The target is an isochorismatase-like domain-containing protein from Nostocaceae.

Target sequence: MSEILLVVDMQNGFMPNKCRHIIPTVIKLIERFLEAGKLVEFTKFINTADSNYVKLIHWSSLIREPETSIIDELQPYIHNIFDKPYYSAFTENFSSFILINQISKIYLCGVETDSCIFKTAIDSFERGIEPVIIEDACFSAGGQQAHDAGIFLLKRNIGKNQIQMSNQILENIS

Starting minibinder sequence: QEELLNTPATQKLLRRIAREIRKLRDGEATLPDVQRRAFRAMKRYLNRGLITEEQFLALLYRFRKAASEVERQ

Folding the sequences together gives this model.
Amino acid sequence: MSEILLVVDMQNGFMPNKCRHIIPTVIKLIERFLEAGKLVEFTKFINTADSNYVKLIHWSSLIREPETSIIDELQPYIHNIFDKPYYSAFTENFSSFILINQISKIYLCGVETDSCIFKTAIDSFERGIEPVIIEDACFSAGGQQAHDAGIFLLKRNIGKNQIQMSNQILENIS
Amino acid sequence: QEELLNTPATQKLLRRIAREIRKLRDGEATLPDVQRRAFRAMKRYLNRGLITEEQFLALLYRFRKAASEVERQ
Repeated sequence: MSEILLVVDMQNGFMPNKCRHIIPTVIKLIERFLEAGKLVEFTKFINTADSNYVKLIHWSSLIREPETSIIDELQPYIHNIFDKPYYSAFTENFSSFILINQISKIYLCGVETDSCIFKTAIDSFERGIEPVIIEDACFSAGGQQAHDAGIFLLKRNIGKNQIQMSNQILENIS
Repeated sequence: QEELLNTPATQKLLRRIAREIRKLRDGEATLPDVQRRAFRAMKRYLNRGLITEEQFLALLYRFRKAASEVERQ
């Protein structure tokens, strides 16, 4: 049974200044997972003009490049990119990848704690795959309050022991 | 690009990467093992000052991209 670090939606259009503080921590995690021979993969949210994000939330970002591109700092680390048109990473392609690689645990970092991270963690949980949220490697464009709300609900819904800090991960991954 | 990686140290790492990618392609090693060995080799050279951070990131990019291409085949 394998473990994966999933780097969620760290794209130009998702990374306002308030979110950028997580970048050094995410890079440390990526490098530690690679050094340990663990899987590291990426997701990209791809919006469309006819989506509910546009219609209901009035948010029209991330439809085309360069907004959709993963930030430059992470480009050297990209192996696979799993595109998704919604919050959850669990598309057909990602679900197949999880099954083929017998993934039993998904470590989550990136954005946004209270949306894409949250929904992906819930879907992982419901599929019997242990989600681990690396709290200090996640953030939200909604700011600290949105991040804290996401963490609160995650603790309730996937268990408080699934919310961890990067230093715990960096010390214990082998 | 090509000029960045044409030093003796970077060429040695490129040959190491090529060997690891061949093992992956031929089914002689798994992605986790190839990834660990290649990353550790590149990191060791960086830590010893034999390559720059810019060279390290370029080598890592080439390795990750080549590994991804093998998996799609």

All structures here are computed, and every effect on binding is an estimate drawn from them that no experiment has tested.

Trial 1 applies Phe56Tyr/Arg64Lys to the starting design, our first parent. Both positions lie in the binder's third helix. Phe56 only grazes the target's Glu31, while Arg64 packs against target Leu34 and His79 and hydrogen-bonds to the backbone of Val40 and Tyr77. Predicted binding is greatly reduced, so the parent stays. Tyr56 gains a hydrogen bond to target Glu31, but Lys64 gives up the arginine's contacts and rests only on target Ile78. The binder's Gln35, Leu57 and Ser68 lose contacts too. Lysine keeps the charge without the broad guanidinium group that can bridge separate backbone carbonyls. That may explain the loss, although the two mutations cannot be judged separately.

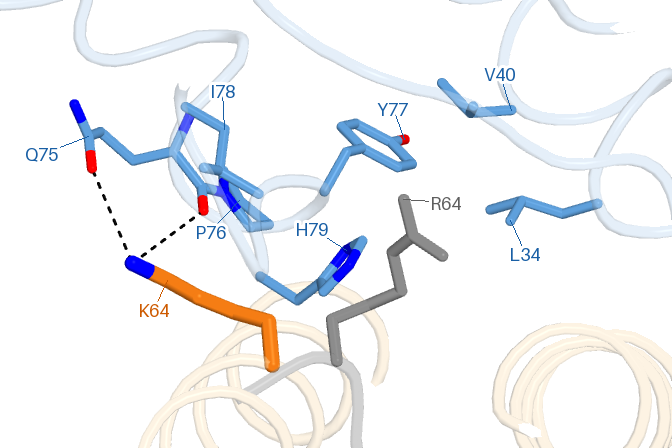
Arg64Lys near target Leu34, Val40, Tyr77, Ile78 and His79, with the old side chain in gray, the new one in orange and target residues in blue. In every panel, a dashed line is a polar contact in that particular model; the text counts only contacts that most of the models share.

Trial 2 makes Asn6Asp/Pro32Gly. The binder's Asn6 sits in a loop with no lasting target contact, and Pro32, in the second helix, packs against the target's Gly37. The calculation favors this variant, and it becomes the parent. Asp6 likewise stays clear of the target, and Gly32 only brushes Gly37, so the contacts offer no explanation. Freeing the backbone from the proline ring might help the helix settle, but the added negative charge could also matter.

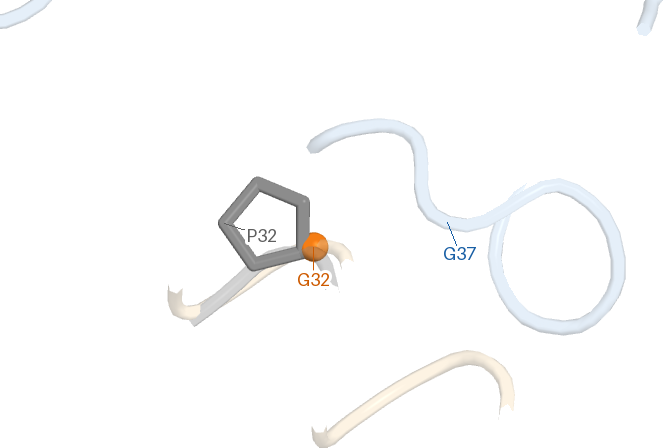
Pro32Gly beside target Gly37.

Trial 3 tests Arg64Tyr alone, replacing the binder arginine that lies against target Leu34 and His79 and bonds to the backbone of Val40 and Tyr77. The mutation is strongly disfavored by the calculation and is dropped. No reliable bound arrangement emerges, so there are no new contacts to read. A rigid aromatic ring may be unable to follow the path that the flexible arginine takes between these target residues.

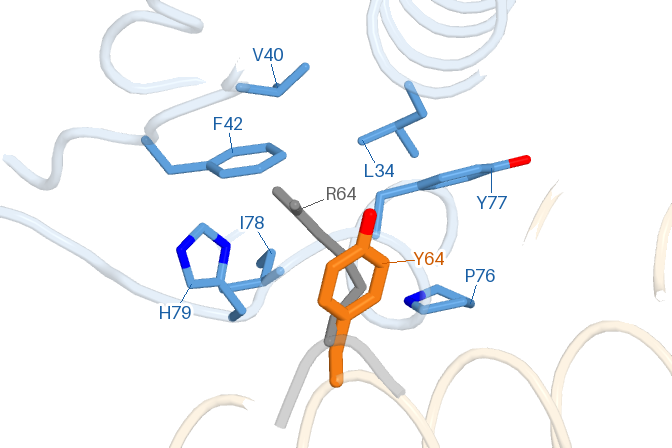
Arg64Tyr among target Leu34, Val40, Phe42, Tyr77, Ile78 and His79.

Trial 4 puts two acidic residues into the binder's second helix with Leu31Glu/Arg40Glu. Leu31 lightly touches target Leu39 and His79, and Arg40 donates a hydrogen bond to the backbone of target Glu35. Predicted binding is sharply reduced, and neither mutation is kept. Glu31 of the binder finds a hydrogen bond to target His79, but Glu40 makes only faint contact with Glu35. The binder's Gln35 also loses its bond to the backbone of target Lys38. A carboxylate cannot donate to a backbone carbonyl, and it should be repelled by a neighboring glutamate, which makes position 40 a plausible culprit. As in trial 1, a new hydrogen bond does not ensure a better design.

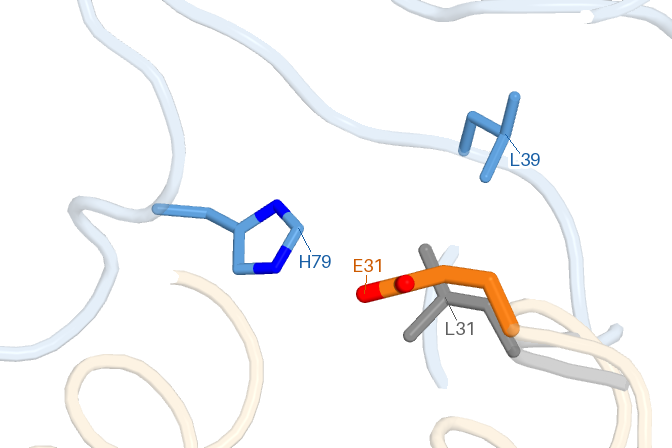
Leu31Glu next to target Leu39 and His79.

Trial 5 is Leu57Met/Glu71Met, both in the third helix. The binder's Leu57 lies against target Pro76 and Tyr77, while Glu71 has only a marginal contact with His79 in this parent. The calculation strongly disfavors the pair, leaving the parent in place. Met57 keeps Pro76 but lets go of Tyr77, and Met71 makes no stable contact. The binder's Arg36 and Leu60 gain some packing, whereas Arg64 and Gln35 lose their hydrogen bonds to the target backbone. Methionine is about as large as leucine but unbranched, so it may seat this helix differently, though the change at 71 could contribute.

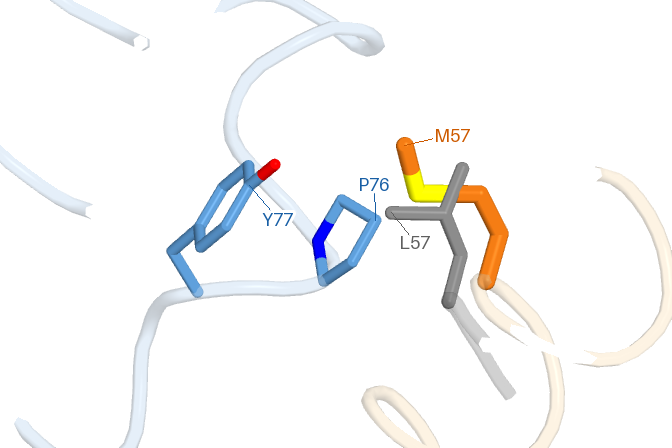
Leu57Met beside target Pro76 and Tyr77.

In trial 6 the mutations are Phe39Leu/Tyr61Phe. Phe39, in the binder's second helix, covers Glu31, Leu34 and Glu35 on a target helix, and Tyr61, in the third, packs on target Pro76. Predicted binding is much reduced, and the variant is set aside. Both new residues keep the same partners, and the binder's Arg36 and Phe56 even add packing, so the contacts do not account for the result. Leucine may cover the target helix less fully than a flat ring, or the hydroxyl of Tyr61 may matter. Touching the same residues need not mean fitting them equally well.

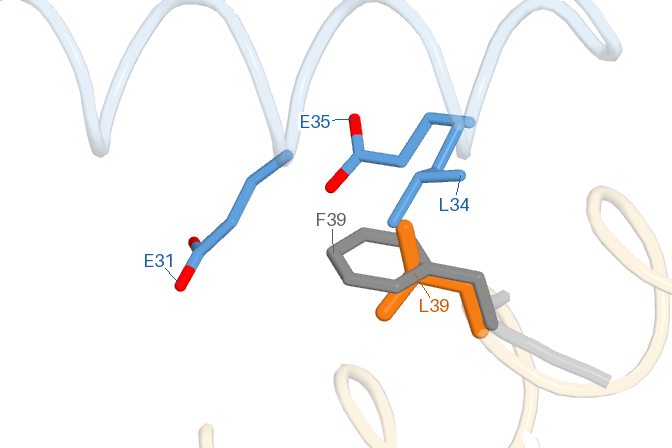
Phe39Leu against target Glu31, Leu34 and Glu35.

Trial 7 combines Arg36Leu/Leu60Met. The binder's Arg36, in the second helix, packs against target Ala36 and hydrogen-bonds to its backbone, while Leu60, in the third, rests on target Tyr77. This combination is heavily disfavored by the calculation and goes no further. The binder can no longer be placed on the target with confidence. Target Ala36 ends a helix, where exposed carbonyls tend to welcome a positive hydrogen-bond donor, something leucine cannot supply. Altered packing at position 60 is another possible cause.

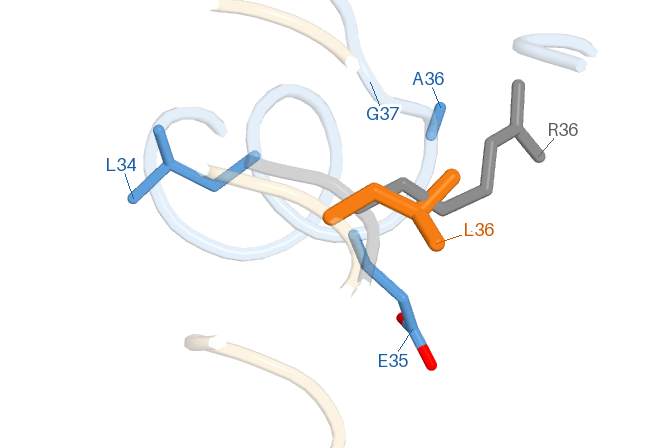
Arg36Leu near target Leu34, Glu35, Ala36 and Gly37.

Trial 8 introduces Leu57Tyr/Glu71Gly, changing the binder leucine that sits on target Pro76 and Tyr77 and the glutamate that skims His79. Predicted binding is reduced, so the parent is retained. Tyr57 keeps both of the leucine's partners, the binder's Leu60 now also reaches Pro76, and Gly71 has no steady contact. The contacts give no clear reason for the decline. The ring may fit less closely, or glycine may weaken the helix. Still, the loss is milder than in trial 5, where position 57 lost touch with target Tyr77.

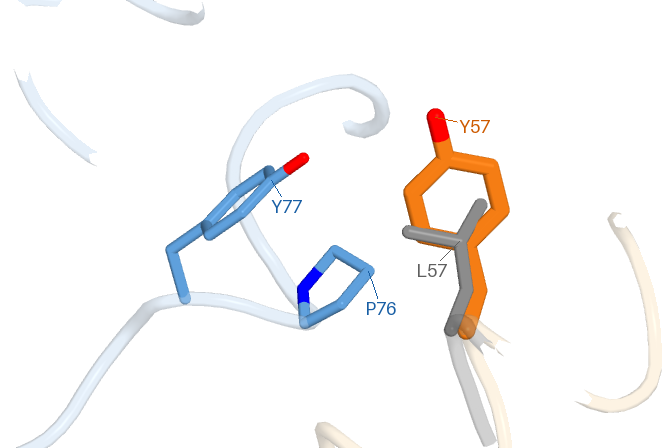
Leu57Tyr against target Pro76 and Tyr77.

Trial 9 makes the single mutation Leu57Ile, exchanging the binder's contact residue for target Pro76 and Tyr77 for its isomer. The calculation disfavors it by a wide margin, and leucine stays. Ile57 packs on Pro76 but no longer on Tyr77, just as Met57 did. With size and hydrophobicity almost the same, shape is the likely cause: isoleucine branches next to the backbone, whereas leucine carries its fork farther out, where it can apparently meet both target rings.

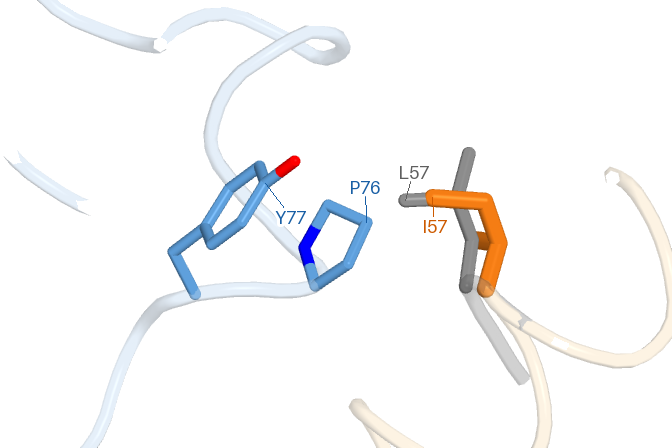
Leu57Ile beside target Pro76 and Tyr77.

Trial 10 tests Arg64Met. The binder's arginine still has its packing on target Leu34 and His79 and its bonds to the backbone of Val40 and Tyr77. Predicted binding is improved, and this variant becomes the parent. Met64 packs against target Leu34, Tyr77, Ile78 and His79, while the binder's Arg36 gains contact with Gly37 and Leu60 with Pro76. The arginine's hydrogen bonds disappear, as do some made by the binder's Gln35 and Ser68. Those bonds are therefore dispensable, which revises our reading of trial 1. The site seems to suit a slender, flexible, nonpolar chain. Methionine can bend where tyrosine cannot, and it avoids the cost of burying a charge, which lysine may have paid without arginine's compensating bonds.

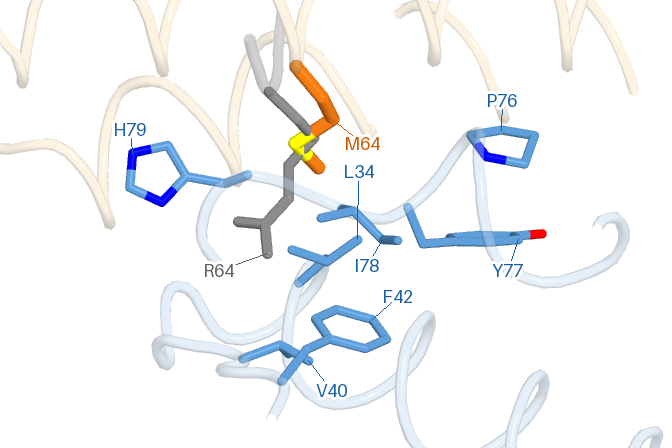
Arg64Met among target Leu34, Val40, Phe42, Tyr77, Ile78 and His79.

Trial 11 makes Phe39Val, replacing the binder ring that spans target Glu31, Leu34 and Glu35. It is strongly disfavored by the calculation and is not carried forward. The modeling yields no trustworthy complex. Valine is probably too short to cover Leu34 and the aliphatic stems of the glutamates, and its branching suits a helix poorly. Because this mutation stands alone, it shows the importance of position 39 more directly than trial 6 could.

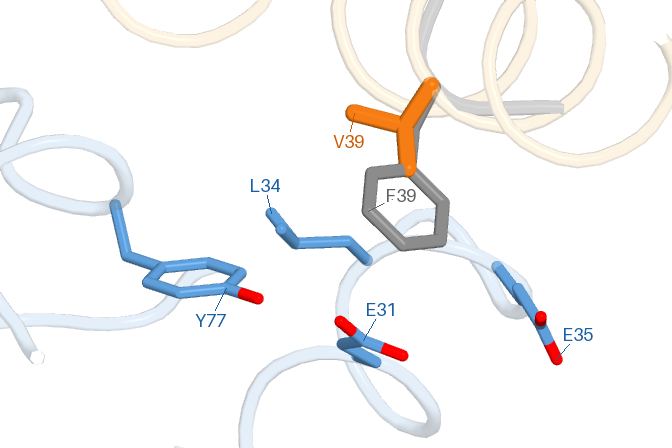
Phe39Val laid onto the parent's pose, with target Glu31, Leu34, Glu35 and Tyr77.

Trial 12 pairs Lys43Gly/Leu60Ile. The binder's Lys43, in the second helix, forms a salt bridge with target Glu31, and Leu60 packs against target Pro76 and Tyr77. Predicted binding is far reduced, and the parent stands. Where this variant would sit on the target is uncertain. Glycine removes the salt bridge and tends to loosen helices, while isoleucine moves the branch point, as it did at position 57. Either could be responsible.

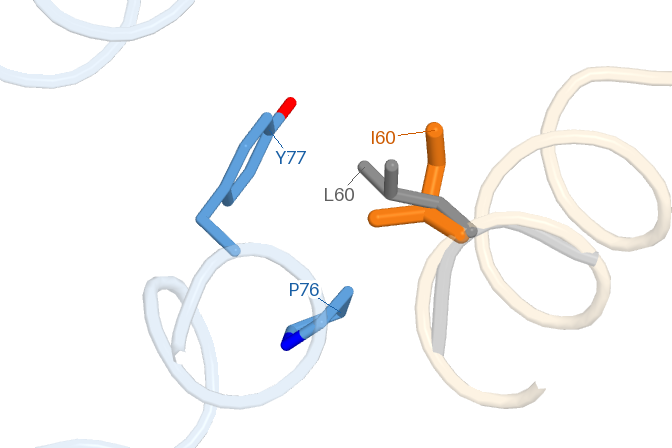
Leu60Ile laid onto the parent's pose, with target Pro76 and Tyr77.

Trial 13 tries Arg36Phe. In the current parent, the binder's Arg36 lies along target Glu35, Ala36 and Gly37. The calculation weighs heavily against the mutation, so arginine is kept. Again no convincing bound structure is found. Together with trial 7, this suggests that the end of the target helix prefers a long, flexible, positive side chain to a hydrophobic one, perhaps because of its exposed carbonyls and the nearby Glu35.

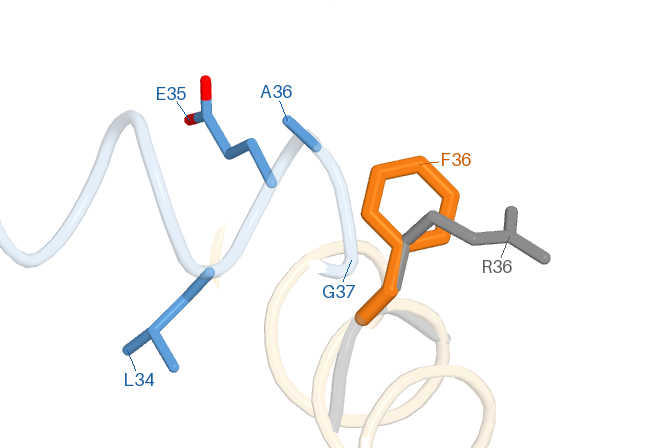
Arg36Phe laid onto the parent's pose, with target Leu34, Glu35, Ala36 and Gly37.

Trial 14 is Phe39Trp, enlarging the binder ring that rests on target Glu31, Leu34 and Glu35. A large reduction in predicted binding follows, and the parent is unchanged. Trp39 keeps those partners and extends to target Tyr77. However, the binder's Leu57 loses its own contact with Tyr77, and the salt bridge from Lys43 to target Glu31 breaks. The indole appears to crowd its neighbors. Since the leucine and valine variants also fared poorly, this space seems closely matched to phenylalanine.

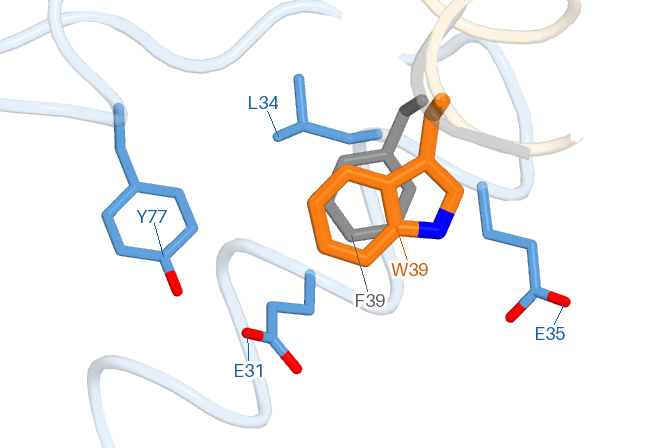
Phe39Trp with target Glu31, Leu34, Glu35 and Tyr77.

Trial 15 makes Met64Leu, at the binder position that packs on target Leu34, Tyr77, Ile78 and His79. This mutation is markedly disfavored by the calculation, and methionine remains. Leu64 holds on to Tyr77 alone. The binder's Gln35 regains its bond to the backbone of target Lys38, but Leu31, Arg36 and Leu60 lose packing on target His79, Gly37 and Pro76, respectively. Hydrophobicity by itself seems insufficient, as the shorter, forked leucine probably cannot reach as far into the site.

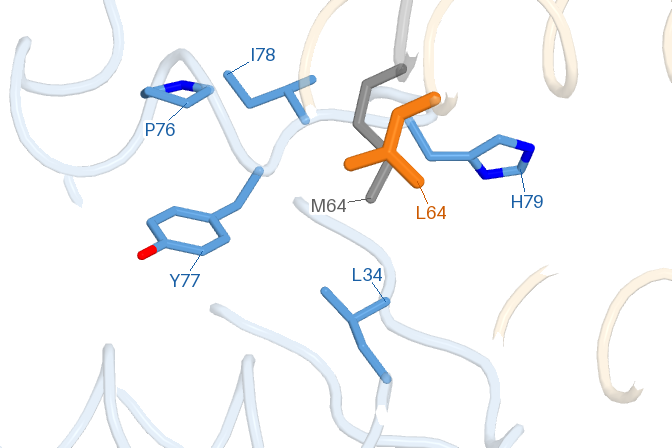
Met64Leu near target Leu34, Pro76, Tyr77, Ile78 and His79.

The best design overall is that of trial 10, carrying Asn6Asp/Pro32Gly/Arg64Met. Its interface is modeled with confidence, and its predicted binding is greatly improved over the start.

Final sequence: QEELLDTPATQKLLRRIAREIRKLRDGEATLGDVQRRAFRAMKRYLNRGLITEEQFLALLYRFMKAASEVERQ

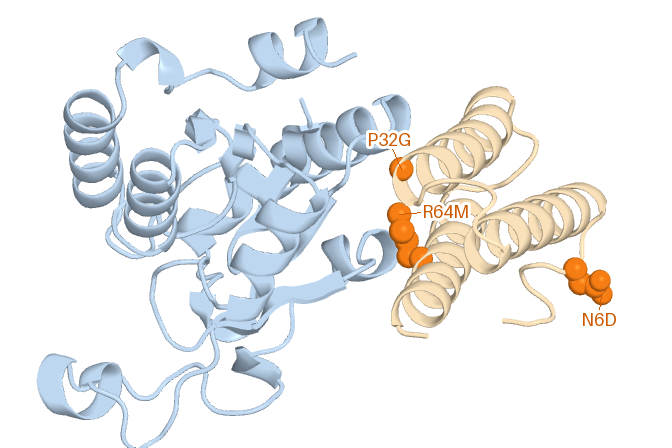
The final complex, with the target in pale blue, the binder in pale orange and the side chains that differ from the start as orange spheres.

The predictions favor a binder that meets this target with two helices and closely fitted side chains. On one helix, they favor phenylalanine at 39 over target Glu31, Leu34 and Glu35, with both smaller and larger residues doing worse. Around it they favor positive residues: Arg36 at the end of the target helix, Arg40 by target Glu35 and Lys43 paired with target Glu31, although the last two were changed only alongside other mutations.

On the other helix, the predictions favor methionine at 64, reaching target Leu34 and the stretch from Tyr77 to His79, and leucine at 57, touching both Pro76 and Tyr77. The binder's Leu60 and Tyr61 extend that nonpolar patch, again with support only from paired mutations, and Leu31 and Ser68 meet target His79. The calculations argue against hydrophobic replacements at 36, acidic residues facing the target's glutamates, and rings or shorter branched chains at 64. They also warn against assuming that a similar side chain, or an extra hydrogen bond, will make up for the loss of a close fit.